# Mutating a nanobody against ribosomal protein L7ae

The target is 50S ribosomal protein L7ae from a Clostridiales bacterium, a member of an RNA-binding family.

Target sequence: MSRNEKIAAYLGFSVKSRKIVYGYESVIATGKRLYLVLCDNELAENSFKKVMRYAEIKQIPVRKMASLSDYFGGKAIKCVGLAEENLASAVVKELNKQSEVGTDE

Starting nanobody sequence: EVQLVESGGGLVQAGGSLRLSCAASGFTFSNYQMYWYRQAPGKEREWVAAILSDGMTFYADSVKGRFTISRDNSKNTVYLQMNSLKPEDTAVYYCNVFHLGPGGGTEDYWGQGTQVTVSS

A model of the two together, with the target as the first chain:
């Protein structure tokens, strides 16, 4: 499976298991324990700064990624919070990989 | 056409075991995440277990330690081994394939379900 296909699988599980929070306003207001916040590269800068402040206070990792909304059937979702620890770790692992296999430093 | 056919349901005493099967066709099974859901009378359908195409598994808290999801890609089949069954596990169990794709592709298909009844 490609990196993008693995990320799609992990996000799909978050949807089906209701372990996902949609939108930056809901992410910063949630009472749920979040383990990762994903932001689209195109999230407005002021919204991203609010997310970063929230995540710093809560000690939650934040990752930017391209075209996050494409994973949600074309809805304009530019920020999500993941509420399952193993899933969040799997997503981070995929996002930390280089875009091509075998690339050294 | 996508088809999902569940089997293996039935009546079982509390503390007993059942193994459900879901035979899949109409898609490249090994590329897709497979899910088990259940719906008890008068309740909403709830997620039970998931097995991803990479083999990762996840369980609802209510079934952890008692249920095991597995897959056999050579038979296009997903399984749910249910041990230590409780009357609260009584439900119709559904197989589901669901996939979010980059570029907006979404696949969401359900089987017809198989009844599991756990008597006390």
């Amino acid at each position: 499976m490609s990196r993008n296909e693995k990320i799609a699988a992990y996000l799909g599980f978050s949807v089906k298991s209701r372990k996902i929070v949609y939108g930056y306003e809901s992410v910063i207001a949630t009472g749920k324990r979040l383990y990762l916040v994903l932001c689209d590269n195109e999230l407005a800068e002021n919204s991203f700064k609010k997310v970063m402040r929230y995540a710093e206070i809560k000690q939650i990792p934040v990752r930017k990624m391209a075209s996050l909304s494409d994973y949600f059937g074309g809805k304009a979702i530019k920020c999500v919070g993941l509420a399952e620890e193993n899933l969040a770790s799997a997503v981070v692992k995929e996002l930390n990989k280089q875009s091509e296999v075998g690339t050294d430093e | 056409e996508v088809q999902l056919v569940e089997s293996g349901g039935g009546l079982v005493q509390a503390g007993g075991s059942l193994r459900l099967s879901c035979a899949a066709s109409g898609f490249t099974f090994s590329n897709y995440q497979m899910y088990w859901y259940r719906q008890a009378p008068g309740k909403e359908r709830e997620w039970v277990a998931a097995i991803l195409s990479d083999g990762m598994t996840f369980y609802a808290d209510s079934v952890k330690g008692r249920f095991t999801i597995s897959r056999d890609n050579s038979k296009n089949t997903v399984y749910l081994q249910m041990n230590s069954l409780k009357p609260e596990d009584t439900a119709v169990y559904y197989c589901n394939v669901f996939h979010l794709g980059p570029g907006g592709g979404t696949e969401d298909y359900w089987g017809q379900g198989t009844q599991v009844t756990v008597s006390s």

The site is mostly helical, taking in the target's stretch from Ala9 to Arg18 and patches around Tyr71 and Leu87. The nanobody meets it with all three CDR loops and part of its framework. Numbering runs sequentially along each chain and follows no antibody scheme. All structures and binding effects here are computed, not measured in a laboratory.

## CDR1 and CDR2 along the target helix

The first design makes Q33E in CDR1, where the binder's Gln33 rests against target Ala9. Judged against the starting sequence, the variant's predicted hold on the target is firmer, and it becomes the running best. Glu33 keeps the same contact with Ala9. Adding negative charge at nearly constant size may suit this lysine-rich target, but no new salt bridge appears to explain the gain.

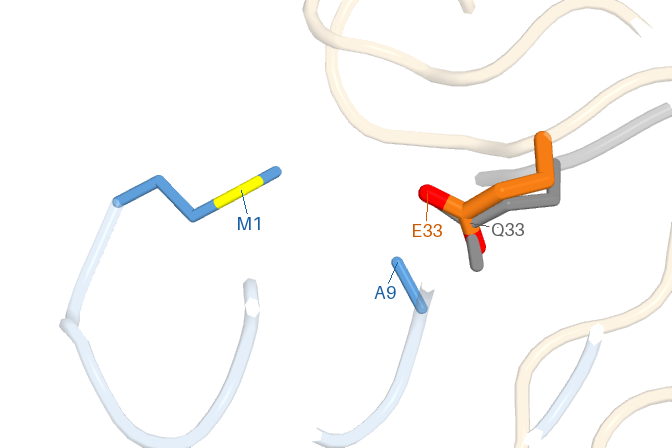
Q33E beside target Met1 and Ala9, with the old side chain gray, the new one orange and target residues blue. Only one of the repeated predictions is pictured each time, with dashes for its possible hydrogen bonds; the description keeps to bonds found in a majority of the models.

M56L changes a CDR2 methionine that lies against target Tyr10 and Ala90. Against the running best, it is predicted to leave the nanobody a poorer binder, so Met56 stays. Leu56 only grazes those residues; elsewhere, binder Ser53 picks up target Met1 and binder Pro102 loses target Tyr71. The shorter, branched side chain may fit less well in this particular pose, though the distant shifts could also matter.

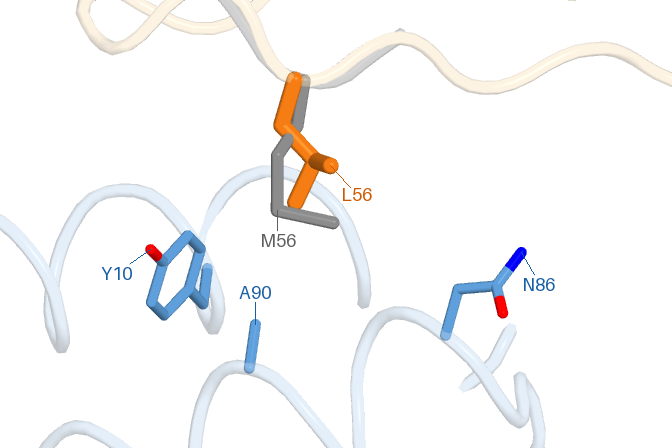
M56L with target Tyr10, Asn86 and Ala90.

E33R reverses the charge of the binder glutamate next to target Ala9. The computed classification is strongly affinity-reducing, and Glu33 is kept. The variant cannot be placed reliably on the target, so its contacts are unknown. Arginine's greater length, its positive charge or both may be at fault.

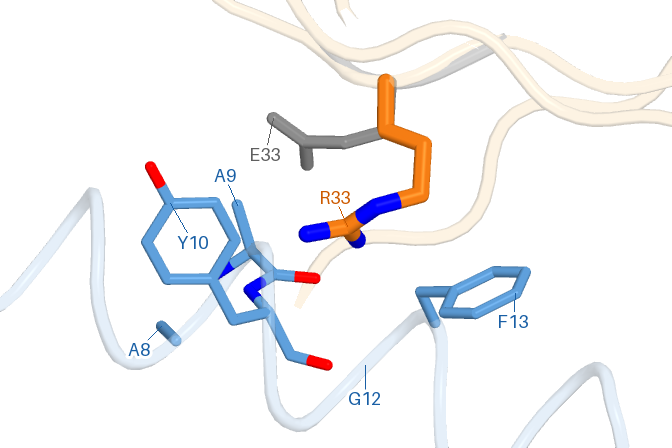
E33R laid onto the earlier design's pose, with target Ala8, Ala9, Tyr10, Gly12 and Phe13.

Y35F removes the hydroxyl from binder Tyr35, which hydrogen-bonds to the backbone of target Phe13 and presses against Phe13 and Lys16. Think of it as a large predicted downgrade to binding; it is dropped. No dependable bound arrangement emerges. Since phenylalanine preserves the ring, the missing hydrogen bond is the likely cause.

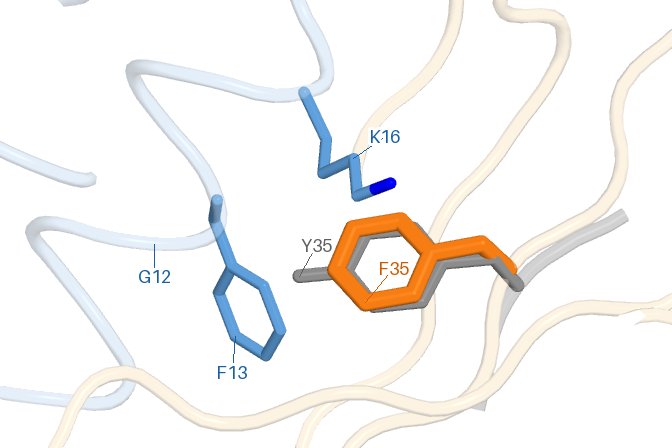
Y35F with target Gly12, Phe13 and Lys16.

F58H alters the CDR2 ring that sits among target Phe13, Glu84, Asn86 and Leu87. With this mutation, modelled binding goes down sharply, and Phe58 stays. The geometry of the complex becomes uncertain. Histidine is smaller and more polar, and probably covers the target's nonpolar Phe13 and Leu87 less well.

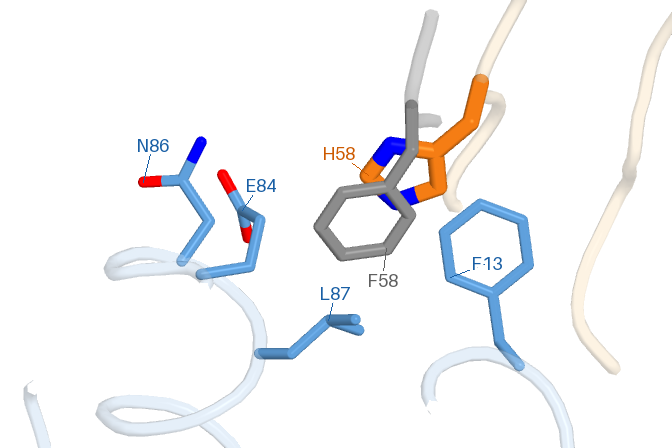
F58H with target Phe13, Glu84, Asn86 and Leu87.

## The aspartates facing target Tyr10 and Lys16

D54I replaces binder Asp54, a hydrogen-bond partner of target Tyr10. The prediction is a far poorer binder than the running best, and the design is set aside. It has no trustworthy docked structure. Isoleucine's side chain cannot accept a hydrogen bond, and its branching may also strain the CDR2 turn.

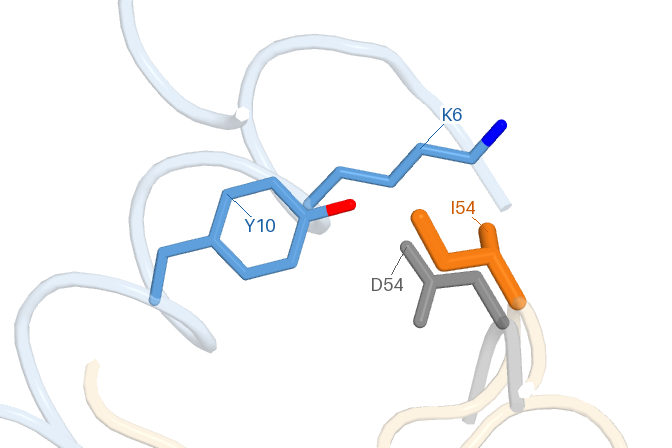
D54I with target Lys6 and Tyr10.

D108N neutralizes the CDR3 aspartate that forms a salt bridge with target Lys16. Judged against the running best, its computed hold is much looser, so Asp108 remains. The model finds no convincing placement. Asparagine has nearly the same shape and can still hydrogen-bond, which suggests that the charge itself matters.

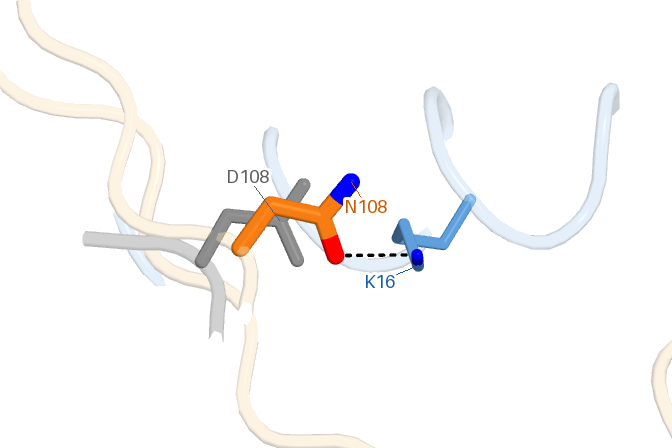
D108N with target Lys16.

D54L returns to the binder aspartate bonded to target Tyr10. It is predicted to leave the nanobody a much poorer binder than the running best, and is not kept. Again the binding mode is unresolved. Leucine branches farther from the backbone than isoleucine yet also fares badly, pointing to loss of the carboxylate as the shared problem.

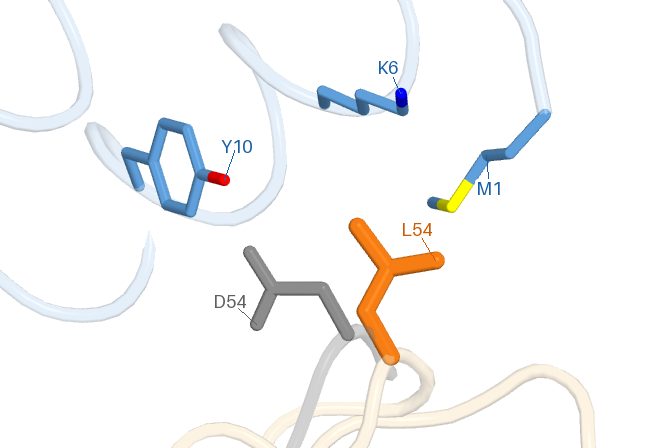
D54L with target Met1, Lys6 and Tyr10.

## CDR3 from target Asp70 to Lys16

G103S adds a small side chain at binder Gly103, whose backbone hydrogen-bonds to the backbone of target Asp70. The predicted classification is affinity-enhancing, making Q33E+G103S the running best. Ser103 retains that bond, and neighboring Pro102 now also contacts target Asp70. Serine is less flexible than glycine and may help settle the loop.

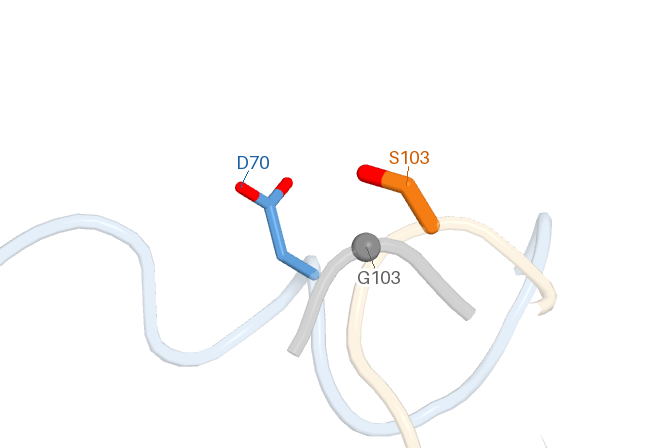
G103S with target Asp70.

L100R puts a charge in place of binder Leu100, which nestles against target Leu11, Gly12 and Tyr71. It amounts to a major downgrade in predicted binding, and Leu100 is retained. No reliable contacts can be read for the variant. This largely nonpolar patch probably offers neither room for arginine nor compensation for burying its charge.

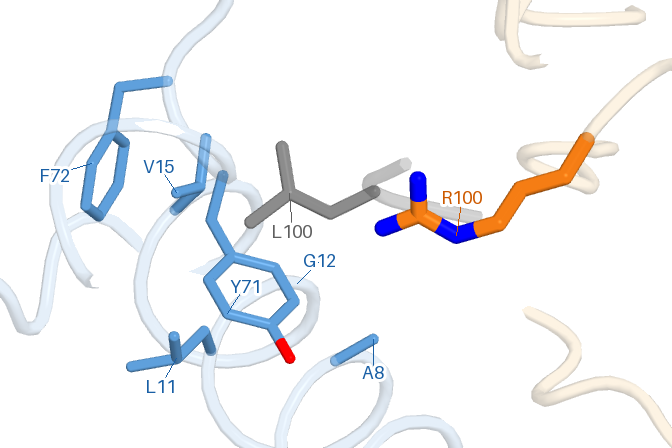
L100R laid onto the earlier design's pose, with target Ala8, Leu11, Gly12, Val15, Tyr71 and Phe72.

N96L swaps out the binder asparagine that hydrogen-bonds to target Lys16. If you make this mutation, expected binding falls steeply, so the running best stands. The nanobody's position is left in doubt. Leucine likely deprives the lysine's charged tip of a polar partner and puts hydrocarbon beside it instead.

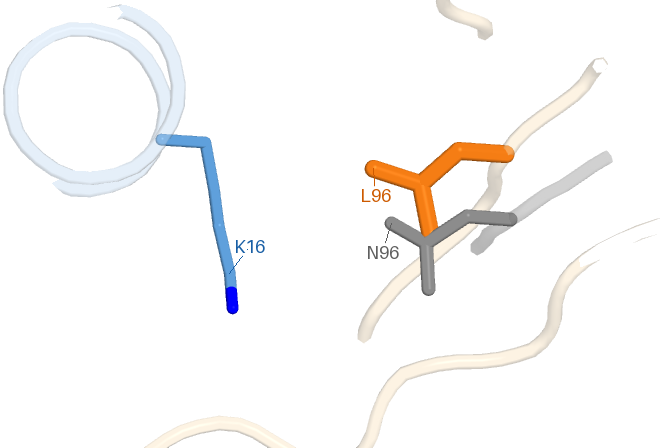
N96L with target Lys16.

## Side chains around target Ala9 and Phe13

E33D shortens the binder glutamate touching target Ala9 by one methylene. The result is a far poorer predicted binder than the running best, and Glu33 stays. No well-defined complex is obtained. Negative charge alone appears insufficient: glutamine and glutamate share a length that reaches Ala9, whereas aspartate may fall short and arginine may crowd the site.

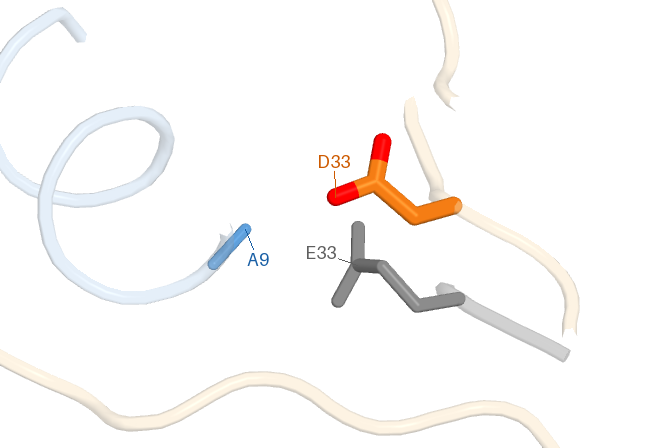
E33D with target Ala9.

F58Y adds a hydroxyl to binder Phe58, which at this stage contacts target Phe13, Glu84 and Leu87. The variant's modelled hold is far looser than the running best's, and it is discarded. Its placement is too uncertain to interpret. The hydroxyl may clash with the target or be buried without a good partner.

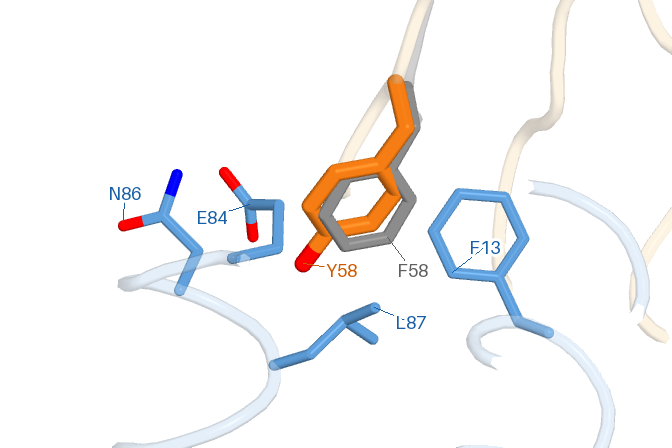
F58Y with target Phe13, Glu84, Asn86 and Leu87.

F58V trades the same ring, set against target Phe13, Glu84 and Leu87, for a small aliphatic group. It is predicted to make a much weaker binder, so Phe58 is kept. The model again settles on no credible arrangement. Valine probably leaves the space underfilled; together with histidine and tyrosine, it suggests a need for both the size and the nonpolar character of phenylalanine.

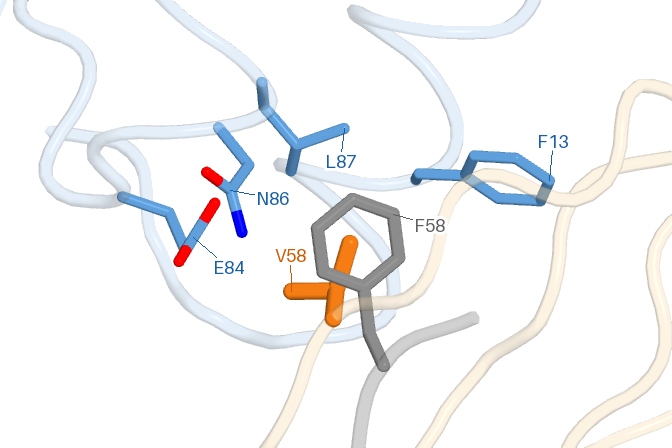
F58V with target Phe13, Glu84, Asn86 and Leu87.

## The CDR3 tip and nonpolar contacts on either flank

G101Y places an aromatic ring at binder Gly101, which only brushes target Asp70 and Tyr71. The computed classification is strongly affinity-enhancing, and Q33E+G101Y+G103S becomes the running best. Tyr101 itself makes just glancing contact with target Ala8 and Tyr71, too little to explain the gain.

Elsewhere, binder Leu100 gains target Ala8, binder Phe58 regains target Asn86, and binder Pro102 exchanges target Asp70 for Asn4. The backbone bond from binder Ser103 to Asp70 is lost. The tyrosine plausibly acts by reshaping the loop so that its neighbors sit better.

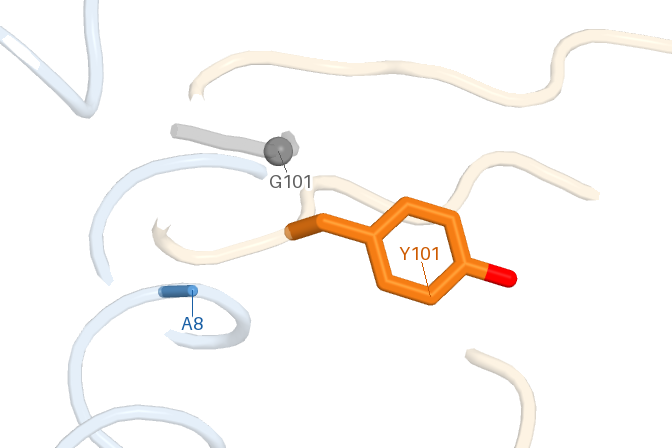
G101Y with target Ala8.

P102G removes the binder proline now seated against target Asn4, Glu5, Ala8 and Tyr71. Think of it as a severe downgrade to predicted binding; Pro102 stays. Gly102 merely skims target Asp70 and Tyr71, and binder Leu100 loses target Ala8. Proline likely supplies both contact surface and the stiffness that holds the loop in place.

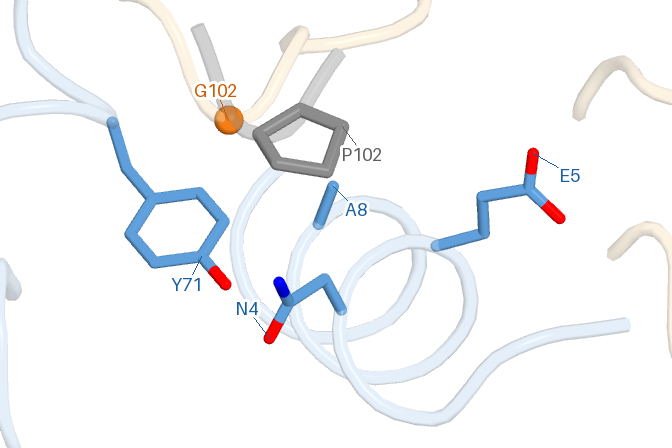
P102G with target Asn4, Glu5, Ala8 and Tyr71.

M56L comes up again in CDR2, with binder Met56 now touching target Tyr10, Asn86 and Ala90. Predicted binding stays about where it is, and the running best keeps methionine. Leu56 maintains only the Tyr10 contact. The contacts do not explain why the earlier penalty disappears, but the effect of this mutation seems to depend on the rest of the binder.

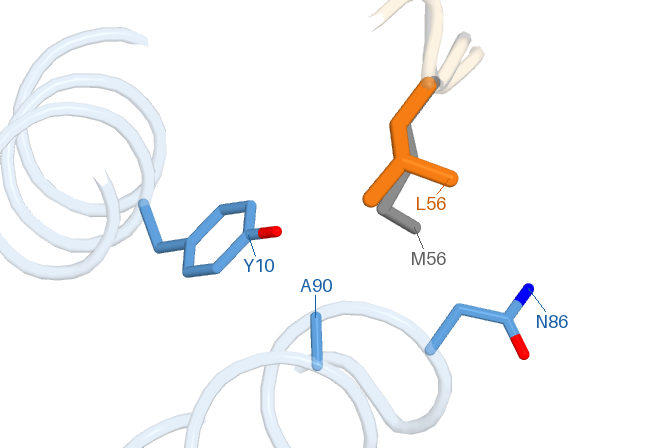
M56L in the later background, with target Tyr10, Asn86 and Ala90.

L100N puts an amide in place of the CDR3 leucine lying against target Ala8, Leu11, Gly12 and Tyr71. The expectation is a far poorer binder than the running best, so it is not carried forward. Its bound structure cannot be assigned with confidence. Asparagine is close to leucine in size, so polarity is a likely problem common to this design and L100R.

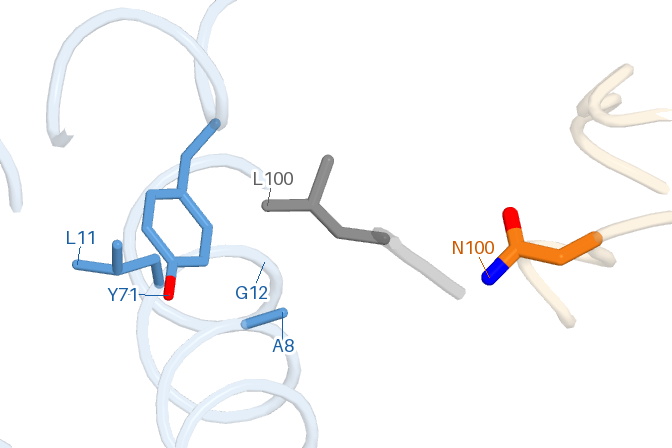
L100N laid onto the earlier design's pose, with target Ala8, Leu11, Gly12 and Tyr71.

## The whole interface

The best design overall is Q33E+G101Y+G103S, predicted to bind far better than the start through a confidently modelled interface.

Final sequence: EVQLVESGGGLVQAGGSLRLSCAASGFTFSNYEMYWYRQAPGKEREWVAAILSDGMTFYADSVKGRFTISRDNSKNTVYLQMNSLKPEDTAVYYCNVFHLYPSGGTEDYWGQGTQVTVSS

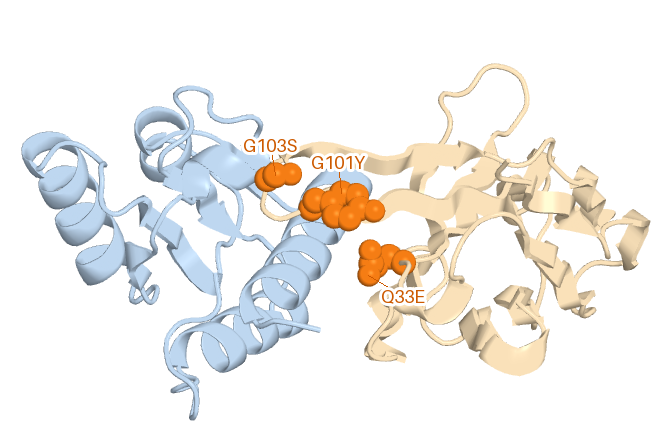
The final complex, with the target pale blue, the binder pale orange and side chains that differ from the start as orange spheres.

The predictions favor a binder that surrounds target Phe13 with aromatic rings and gives target Lys16 polar partners. On the binder, that means phenylalanine at 58, tyrosine with its hydroxyl at 35, a hydrogen-bonding asparagine at 96 and a negative charge at 108. Binder Tyr37, Trp47 and Phe98 also line this region, though no mutation tests them. Target Tyr10 is best served by the binder's polar Asp54, and target Ala9 by the reach of Glu33.

In CDR3, the predictions favor nonpolar Leu100 and rigid Pro102 against target Ala8 and Tyr71, with tyrosine at 101 and serine at 103 in place of glycines. Position 56 tolerates leucine in the final background, without benefit. The changes to avoid are replacing polar partners with hydrocarbon, neutralizing Asp108, making Leu100 or Phe58 more polar, altering side-chain size at 33 or 58, and loosening the loop with glycine at 102.